# Fitting an antibody to the helices of a MazG domain

A tyrosine sits midway along one helix of our target, the putative catalytic core domain of a MazG NTP pyrophosphohydrolase. Its ring offers a broad surface for a binder, with mostly small and nonpolar neighbours on one side and a charged patch on the other. Our binder is an antibody Fv. Every structure and binding outcome here is a computed prediction, untested at the bench.

The target sequence: MNLDEKIKQHIPQDELLAQLAEECAELSQAALKLRRALTGINPTPVTAEEARKNLVEETADVYNVLGLLLDAEDNAEIYDIIRRKKARWVKRLEG

The starting antibody: VH: EVQLVESGGGLIQPGGSLRLSCVVSGFTYMLHVDSWIRQAPGKGLEWVSVIFLLGATSYADSVKGRFTISRDSSQNTLYLQMNSLRAEDTAVYYCAREYLFGAAWGQGTLVTVSS VL: DIQMTQSPSPLSASVGDRVTITCQASQDVGDFLNWYQQKPGKAPKLLIHDATSLQAGVPSRFSGSGSGTDFTFTISSLQPEDIATYYCQQTYGTKRTFGGGTKVEIK

Computed backbone of the complex, before any changes:
């Protein structure tokens, strides 16, 4: 039994949805802290390097929860949507 | 330049196991989908398995339950664990990385399943 | 499962001829179809991605058209170096199935 299967045996889907919301909030906070560290206008006690490491950590937390919630069909659809949206974006930029 | 290099092929008896590896270099784009594809001698291309960005997997019916695709945490090494090998699994195995606006393939590794 | 039917196979043509290969999907795959060239003893090489988009460094005599279920690959003027087997591949959803291939030979 892989690690994802073990986690899902102990944590129900509604709790995973709540955890996703929590991790997204933490990721949002990490993004704002990195912005502060990069600009220096509103000082923060962490360096830009430390703030970026925190952003990466919170991103990984969101990825972990998404991987537990979303199946192969969801993963494929996400990739298909991203491909279509980025193709449209590039087309608009090139006129 | 994106390069993929497969390894781990060889001669194995039916019922045996092999683990293939694929090392990806020169790739800096995060959004990608990785696959194993095989080609039996003198035959066409047959898709084997895929792993998506969030880690979900899909398999061809002919290998489901016997083969497992995975990758390391860096996403720069792709694996194919092949169990319960059969003569019909004899092929050159390619790894491929599909990304926006392109795809790159390795040169393949030969797996021969023979008594 | 999405089946890909490719024709003709095989195909013989003369240098300078226009060559057309078709690929039909058993269900709508949008524009998510690639065309590959494979020369003997070599790995497949991507020529066209997403039905119509020419991969960087690929000669302009190669082109692709279509969407949904019916796709066409064209070599406008066949060259000696174009001797190869050509494959379509759908990249829609959870699978990545290939057509049966079209071996192109010079008369």
């Amino acid at each position: 039994m892989n690690l994802d299967e073990k986690i899902k045996q102990h944590i129900p889907q509604d709790e995973l949805l709540a955890q996703l919301a929590e991790e997204c909030a933490e990721l949002s906070q990490a993004a704002l802290k990195l912005r502060r560290a990069l600009t220096g206008i509103n000082p923060t006690p962490v360096t830009a390097e430390e703030a970026r490491k925190n952003l990466v950590e919170e991103t990984a937390d969101v990825y972990n929860v998404l991987g537990l919630l979303l199946d192969a069909e969801d993963n494929a659809e996400i990739y298909d949507i991203i491909r279509r949206k980025k193709a449209r974006w590039v087309k608009r930029l090139e006129g | 330049e994106v390069q993929l290099v497969e390894s781990g092929g060889g001669l194995i008896q039916p019922g045996g196991s092999l683990r293939l590896s694929c090392v990806v270099s020169g790739f800096t784009y995060m959004l990608h989908v990785d696959s194993w594809i095989r080609q039996a001698p003198g035959k066409g291309l047959e898709w084997v398995s895929v792993i998506f960005l969030l880690g979900a997997t899909s398999y061809a019916d002919s290998v489901k339950g016997r083969f497992t695709i995975s990758r390391d945490s860096s996403q720069n090494t792709l694996y194919l664990q092949m169990n319960s090998l059969r003569a019909e699994d004899t092929a050159v195995y390619y790894c491929a990385r599909e990304y926006l606006f392109g795809a790159a393939w390795g040169q393949g590794t030969l797996v021969t399943v023979s008594s | 499962d999405i089946q890909m039917t490719q024709s003709p196979s095989p195909l013989s043509a003369s240098v300078g001829d226009r060559v057309t290969i078709t690929c039909q999907a058993s269900q709508d795959v949008g524009d998510f179809l690639n065309w590959y060239q494979q020369k003997p003893g070599k790995a497949p090489k991507l020529l066209i991605h997403d039905a119509t988009s020419l991969q960087a460094g690929v000669p302009s005599r190669f082109s692709g058209s279509g969407s949904g279920t019916d796709f066409t690959f064209t070599i406008s003027s066949l060259q000696p170096e174009d001797i190869a087997t050509y494959y379509c591949q759908q990249t829609y959803g959870t699978k990545r199935t290939f057509g049966g291939g079209t071996k192109v030979e010079i008369k």

Residues are numbered sequentially along each chain, without an antibody numbering scheme. That tyrosine is the target's Tyr79. Each design mutates the running best and is judged against it.

## The heavy-chain loops around Asn75

The variant with heavy-chain G55R and Y99S is predicted to outperform the running best, so both mutations stay. In CDR-H2, Gly55 only grazes the target's Asn75, whereas arginine reaches out to form a salt bridge with Asp4 and hydrogen bonds with Asn64. Position 99, in CDR-H3, just brushes the target's Tyr79 either way. Arginine is the likelier contributor, though the pairing leaves that unproven.

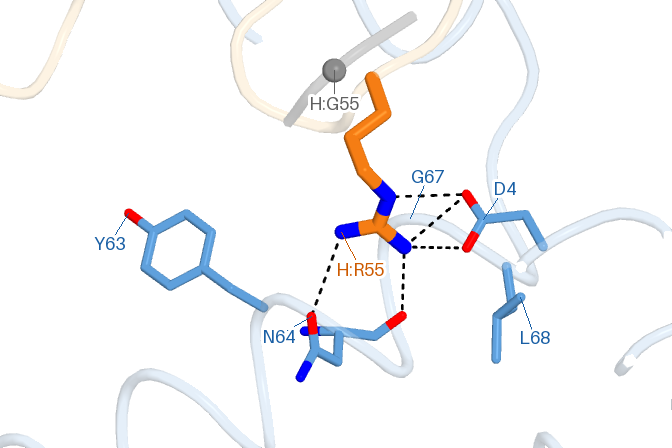
Heavy-chain G55R near the target's Asp4 and Asn64, with the old side chain gray, the new one orange and target residues blue. Only one of the repeated predictions is pictured each time, with dashes for its possible hydrogen bonds; some don't hold up in repeat predictions, and the text doesn't count them.

Incorporating heavy-chain L53F and R55G is expected to leave affinity about the same, so neither is kept. Position 53 in CDR-H2 trades the target's Tyr63 for Ile78, while glycine gives up the bonds to Asp4 and Asn64. A gain may be cancelling a loss.

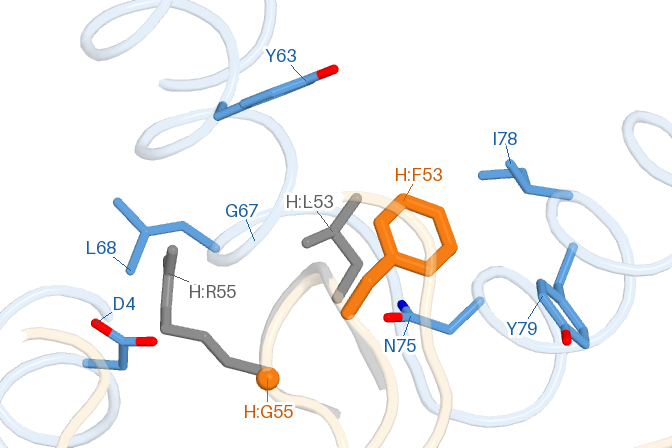
Heavy-chain L53F and R55G with the target's Asp4, Tyr63 and Ile78.

Heavy-chain L31I with R55K leaves the complex's predicted stability roughly unchanged, and we keep the running best. Ile31 in CDR-H1 touches the target's Tyr79 and Ile82, where leucine touches only Ile82. Lysine retains the positive charge but misses Asp4 and Asn64, perhaps for want of arginine's reach and multiple hydrogen-bond donors.

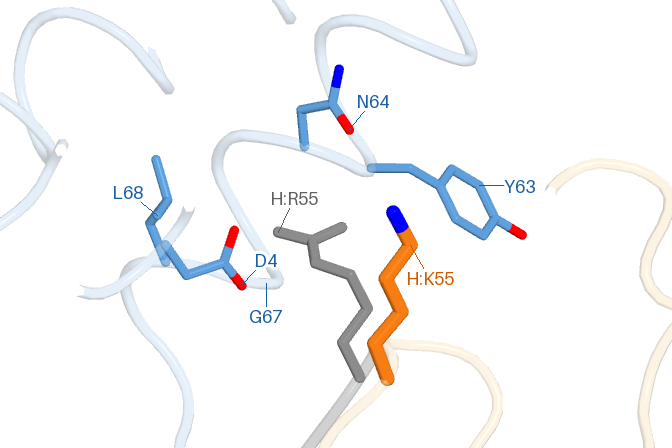
Heavy-chain R55K near the target's Asp4 and Asn64.

With heavy-chain R55G and A56G, modelled target engagement is comparable to the running best, which stays. The arginine's bonds disappear, as does heavy-chain Leu54's backbone hydrogen bond to the target's Asn75. Gly56 makes its own backbone bond to Asn75, replacing alanine's contacts with Ala72 and Asn75. The contacts don't fully explain why these losses cost so little.

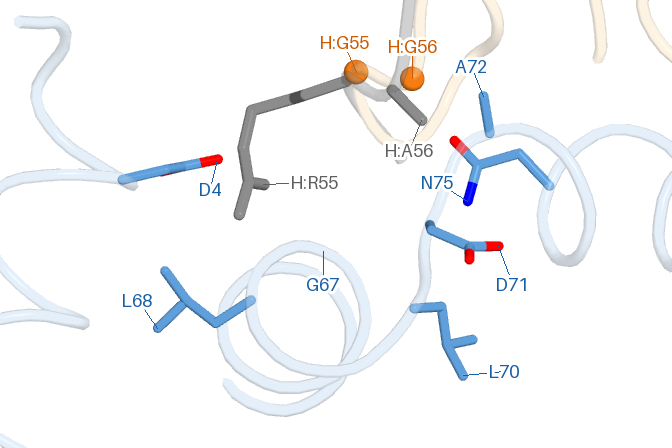
Heavy-chain R55G and A56G with the target's Asp4, Ala72 and Asn75.

If heavy-chain A56V is engineered in, the target is predicted to find the antibody a far looser partner. Ala56 nestles against the target's Ala72 and Asn75, but the valine variant cannot be placed reliably. Since glycine is tolerated, the likely problem is too little room for a branched side chain.

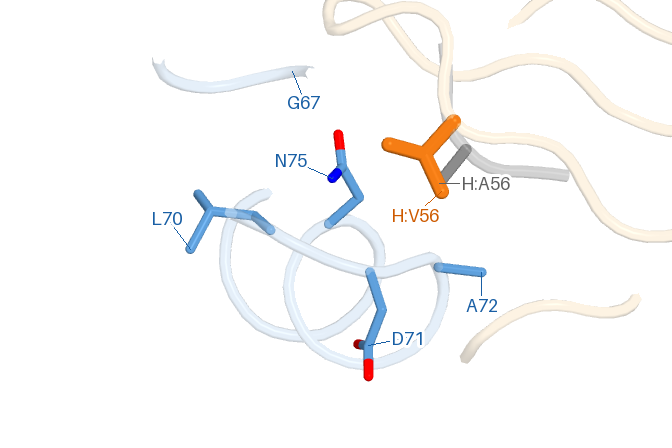
Heavy-chain A56V beside the target's Ala72 and Asn75.

## The light chain and the charged patch

The binder bearing light-chain G93M and R96F, both in CDR-L3, is predicted to stick about as well as the running best, and neither mutation is kept. Met93 exchanges glycine's backbone hydrogen bond to the target's Asp80 for contact with Glu73 and Ala76. Phe96 removes a positive charge close to the target's Arg83 but finds no lasting contact. Heavy-chain Leu31 also loses Ile82, so gains and losses may balance.

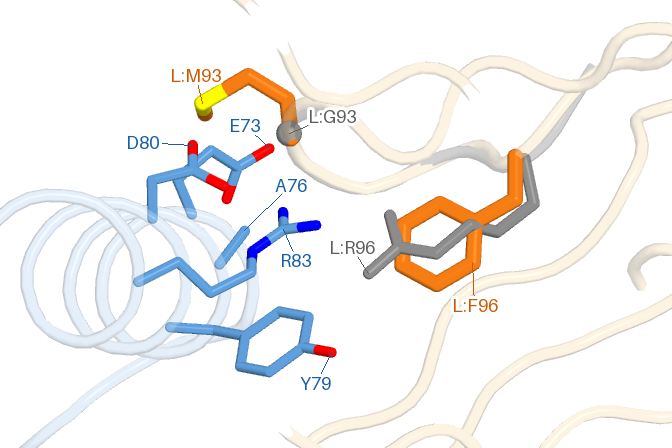
Light-chain G93M and R96F near the target's Glu73, Ala76, Asp80 and Arg83.

The light-chain G30Y variant's computed binding parallels the running best, so glycine stays. Gly30 in CDR-L1 has no regular partner, while tyrosine lies against the target's Arg84. A contact at the rim, probably still exposed to water, may be worth little.

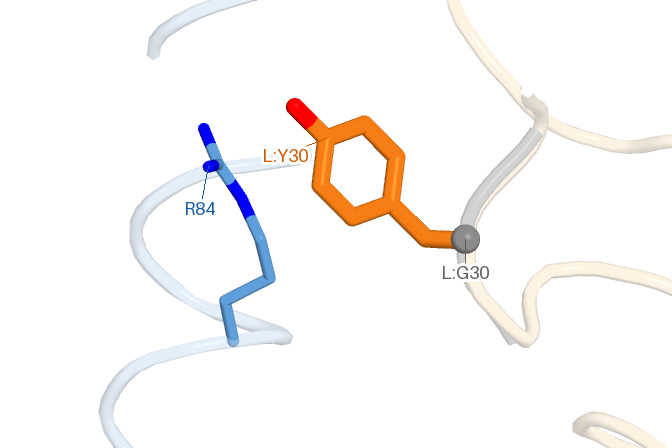
Light-chain G30Y beside the target's Arg84.

## CDR-H2 between Tyr63 and Tyr79

Incorporating heavy-chain L53F alone is predicted to boost affinity, and this becomes the running best. Leucine leans on the target's Tyr63. Phenylalanine makes a backbone hydrogen bond there and extends its ring to Ile78 and Tyr79, plausibly burying more nonpolar surface. Heavy-chain Ala56 also gains the target's Asp71, while light-chain Gly93 loses its bond to Asp80. The earlier tie for L53F with R55G now suggests that Arg55 contributes too.

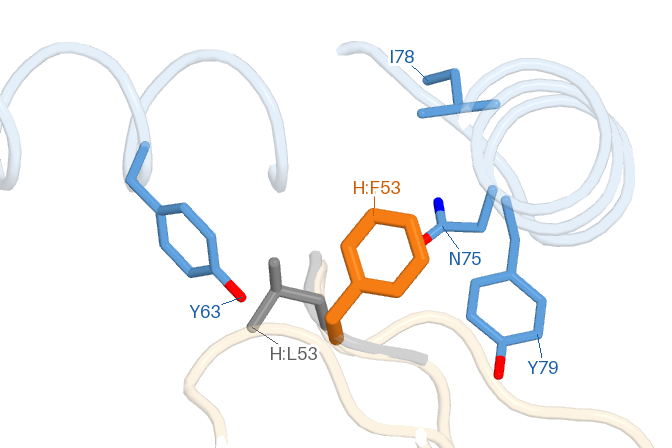
Heavy-chain L53F among the target's Tyr63, Ile78 and Tyr79.

Heavy-chain F52W with A56G leaves the modelled complex about as stable as before, so both are dropped. Phe52 covers the target's Asn75 and Ala76, and tryptophan adds Ala72 and Tyr79. However, Gly56 largely gives up alanine's contacts with Asp71, Ala72 and Asn75, and heavy-chain Glu98 loses its salt bridge to Arg83. The larger ring may only offset those losses.

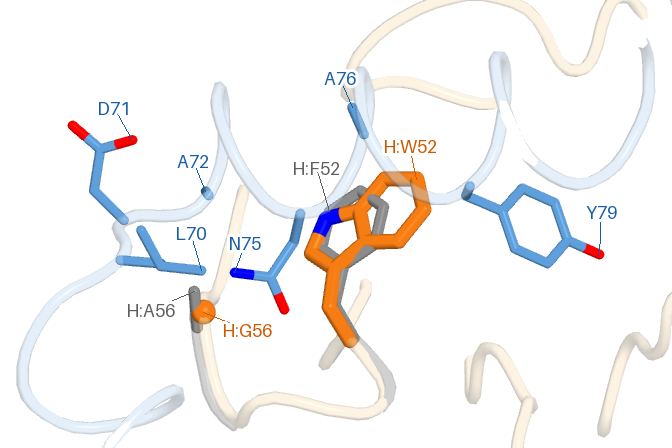
Heavy-chain F52W and A56G with the target's Ala72, Asn75, Ala76 and Tyr79.

With heavy-chain F53Y and L54V, predicted engagement falls far below the running best. No dependable structure emerges. Tyrosine adds a hydroxyl to the ring beside the target's Ile78 and Tyr79, while valine shortens a leucine that touches Tyr63, Leu66 and Asn75. Either could be responsible.

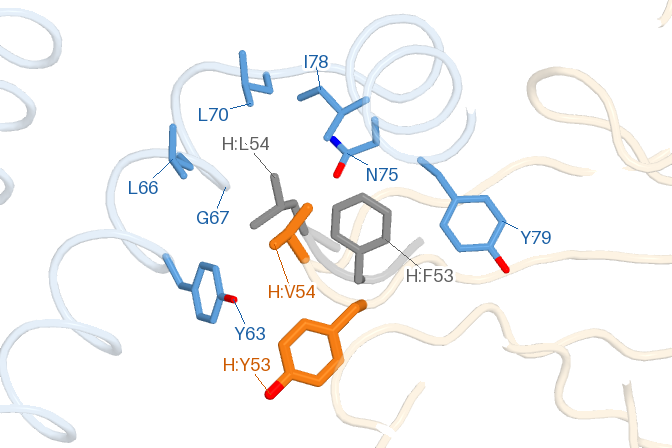
Heavy-chain F53Y and L54V near the target's Tyr63, Leu66, Ile78 and Tyr79.

Put in heavy-chain R55V, and the antibody is expected to be a much looser partner. Valine loses arginine's hold on the target's Asp4, Asn64 and Gly67 and merely skims Asn75. Heavy-chain Phe53 also loses its backbone bond to Tyr63. Glycine and lysine give up the salt bridge at little cost in their paired designs, so valine's branching next to the backbone may additionally strain the loop.

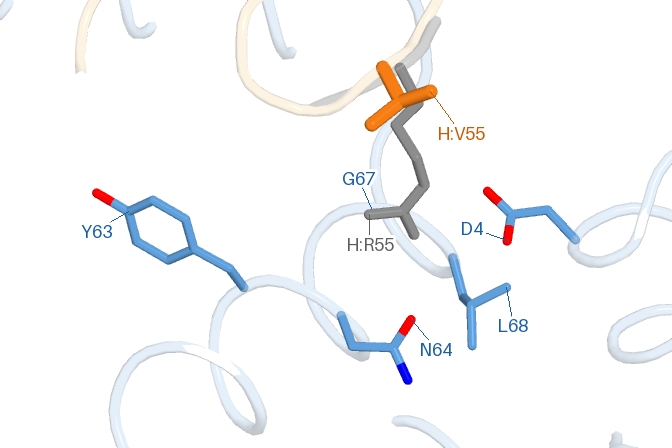
Heavy-chain R55V near the target's Asp4, Asn64 and Gly67.

The binder bearing heavy-chain F52V and L54W is predicted to stick far worse than the running best. The mutations remove the ring over the target's Asn75 and Ala76 and add bulk beside Tyr63 and Leu66. With the resulting arrangement uncertain, we cannot divide the blame.

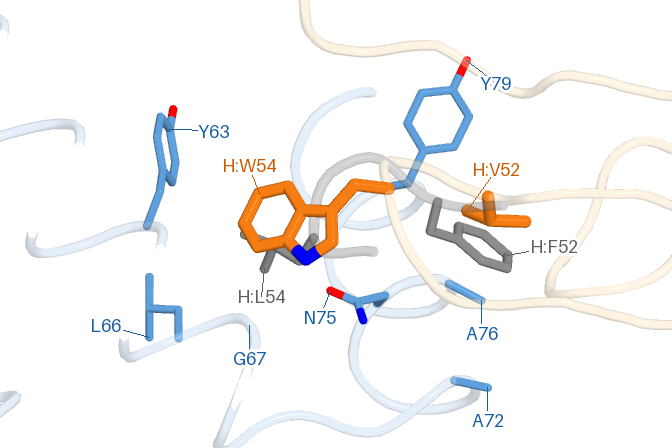
Heavy-chain F52V and L54W with the target's Tyr63, Leu66, Asn75 and Ala76.

The variant with heavy-chain L54W alone underperforms the running best in predicted binding. Tryptophan keeps leucine's contacts, including the backbone bond to the target's Asn75, and adds Leu70 and Ile78. The contacts therefore don't explain the decline, though the large ring may fit awkwardly. Its milder penalty suggests that F52V adds to the damage in the previous design.

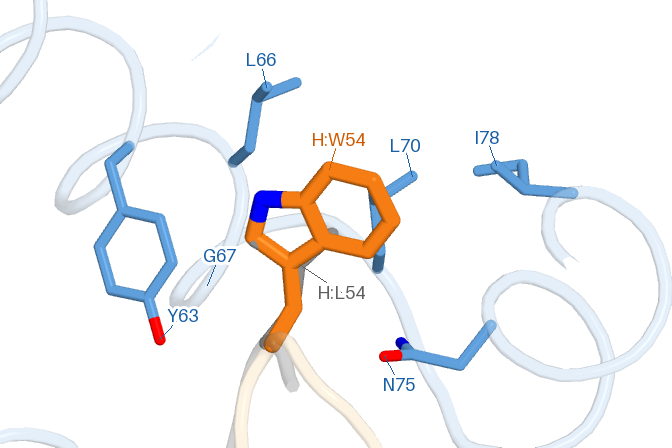
Heavy-chain L54W among the target's Tyr63, Leu66, Leu70 and Ile78.

Incorporating heavy-chain F52I is expected to reduce affinity sharply. Phenylalanine rests on the target's Asn75 and Ala76, whereas the isoleucine variant has no trustworthy placement. Tryptophan is tolerated here and both branched replacements appear in much poorer designs, suggesting that this stretch of helix suits a flat ring.

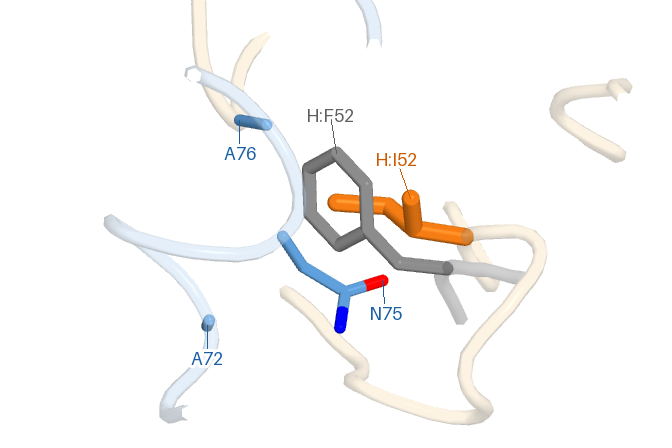
Heavy-chain F52I beside the target's Asn75 and Ala76.

## Both chains along the Tyr79 helix

Heavy-chain V33T destabilizes the modelled complex. Val33 in CDR-H1 presses against the target's Tyr79, while threonine hardly reaches it. The two are similar in shape, so swapping a methyl for a hydroxyl probably spoils a nonpolar contact.

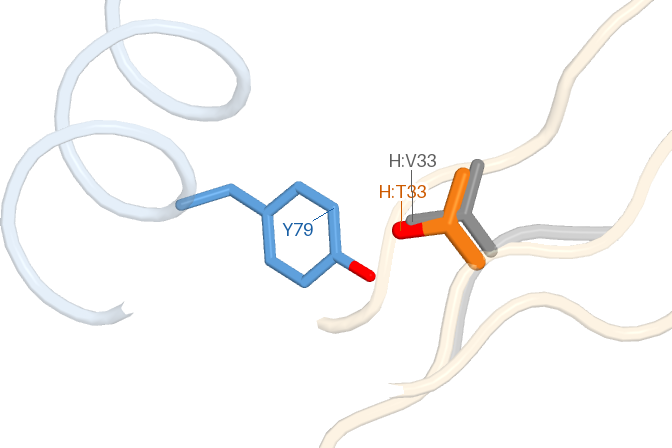
Heavy-chain V33T beside the target's Tyr79.

With heavy-chain L54I and light-chain F32D, predicted engagement is greatly reduced. The complex cannot be modelled reliably. Isoleucine shifts the branch point of the side chain facing the target's Tyr63 and Leu66. Aspartate removes a CDR-L1 ring spanning the target's Asp80, Arg83 and Arg84, and could repel Asp80. Neither effect is isolated.

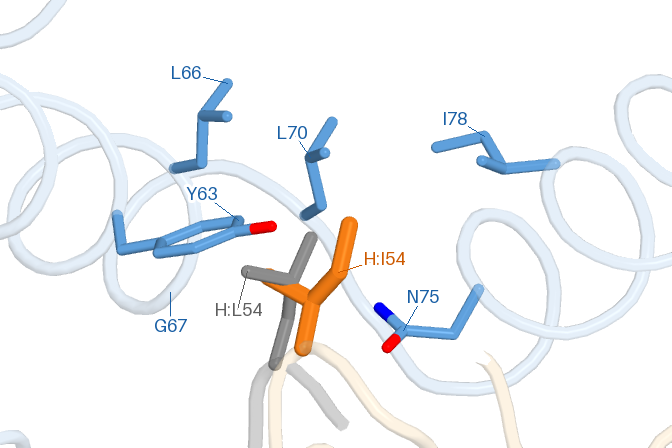
Heavy-chain L54I near the target's Tyr63, Leu66 and Asn75.

If light-chain Y92K and T94V are engineered in, the antibody is predicted to be a tighter partner, and both join the running best. In CDR-L3, Tyr92 simply touches the target's Asp80, whereas lysine forms a salt bridge with it. Val94 keeps threonine's contacts with Ala72 and Glu73, and heavy-chain Glu98 loses its bridge to Arg83. The new charge pair is a plausible explanation, but valine may share the credit.

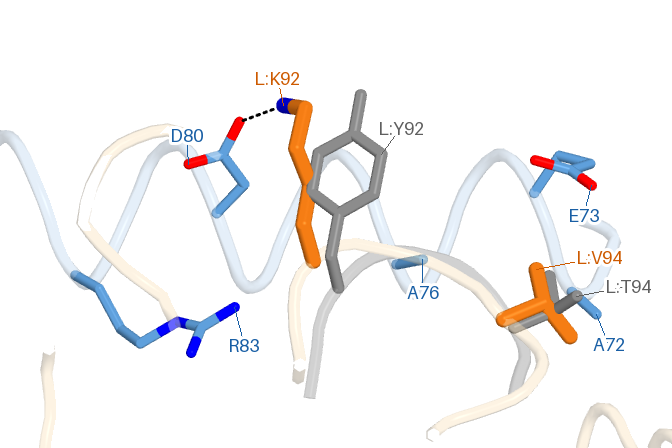
Light-chain Y92K and T94V with the target's Ala72, Glu73 and Asp80.

Revisited on this background, light-chain G30Y is predicted to stick about as well as the running best and is left out. Where glycine has no partner, tyrosine both touches and hydrogen-bonds to the target's Arg84. Light-chain Lys92 loses its bridge to Asp80, however, which may cancel any benefit.

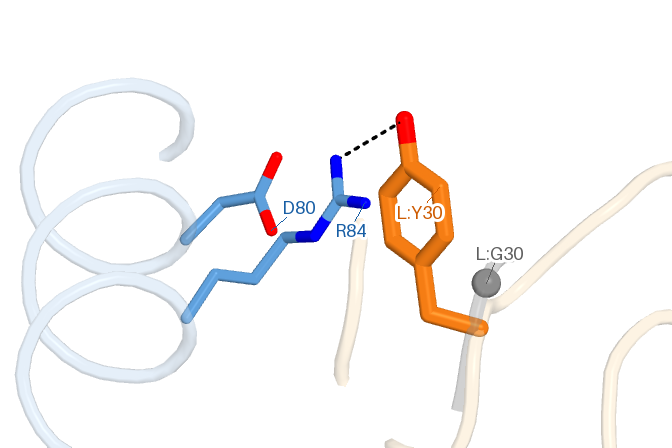
Light-chain G30Y near the target's Asp80 and Arg84.

## The interface as a whole

The best design carries heavy-chain L53F, G55R and Y99S with light-chain Y92K and T94V. Its predicted binding is far better than the starting antibody's, and its modelled interface is moderately confident.

Its sequence: VH: EVQLVESGGGLIQPGGSLRLSCVVSGFTYMLHVDSWIRQAPGKGLEWVSVIFFLRATSYADSVKGRFTISRDSSQNTLYLQMNSLRAEDTAVYYCARESLFGAAWGQGTLVTVSS VL: DIQMTQSPSPLSASVGDRVTITCQASQDVGDFLNWYQQKPGKAPKLLIHDATSLQAGVPSRFSGSGSGTDFTFTISSLQPEDIATYYCQQTKGVKRTFGGGTKVEIK

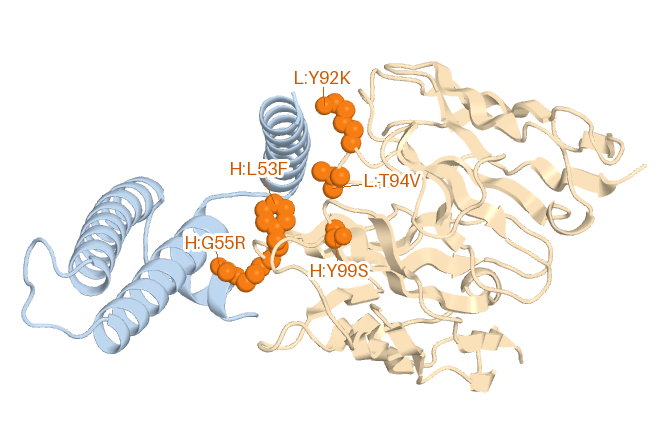
The final complex, with the target pale blue, the binder pale orange and side chains that differ from the start as orange spheres.

The predictions favor a closely fitted CDR-H2. That means an aromatic ring at heavy-chain 52 over the target's Asn75 and Ala76, phenylalanine at 53 against Ile78 and Tyr79, leucine at 54 beside Tyr63 and Leu66, and alanine or glycine at 56. Tyr79 also appears to prefer a nonpolar neighbour, such as valine at heavy-chain 33.

Around this core, they favor long, positive side chains that reach the target's aspartates: heavy-chain Arg55 for Asp4 and, less certainly, light-chain Lys92 for Asp80. Light-chain Phe32 and Thr91 hold the target's Arg83 region in the model, though neither is tested alone.

They disfavor isoleucine at heavy-chain 52, tryptophan at 54, valine at 55 or 56, and threonine at 33. Extra contact with the target's Arg84 brings no predicted gain, so the predictions favor side chains that fit the site over those that merely touch more of it.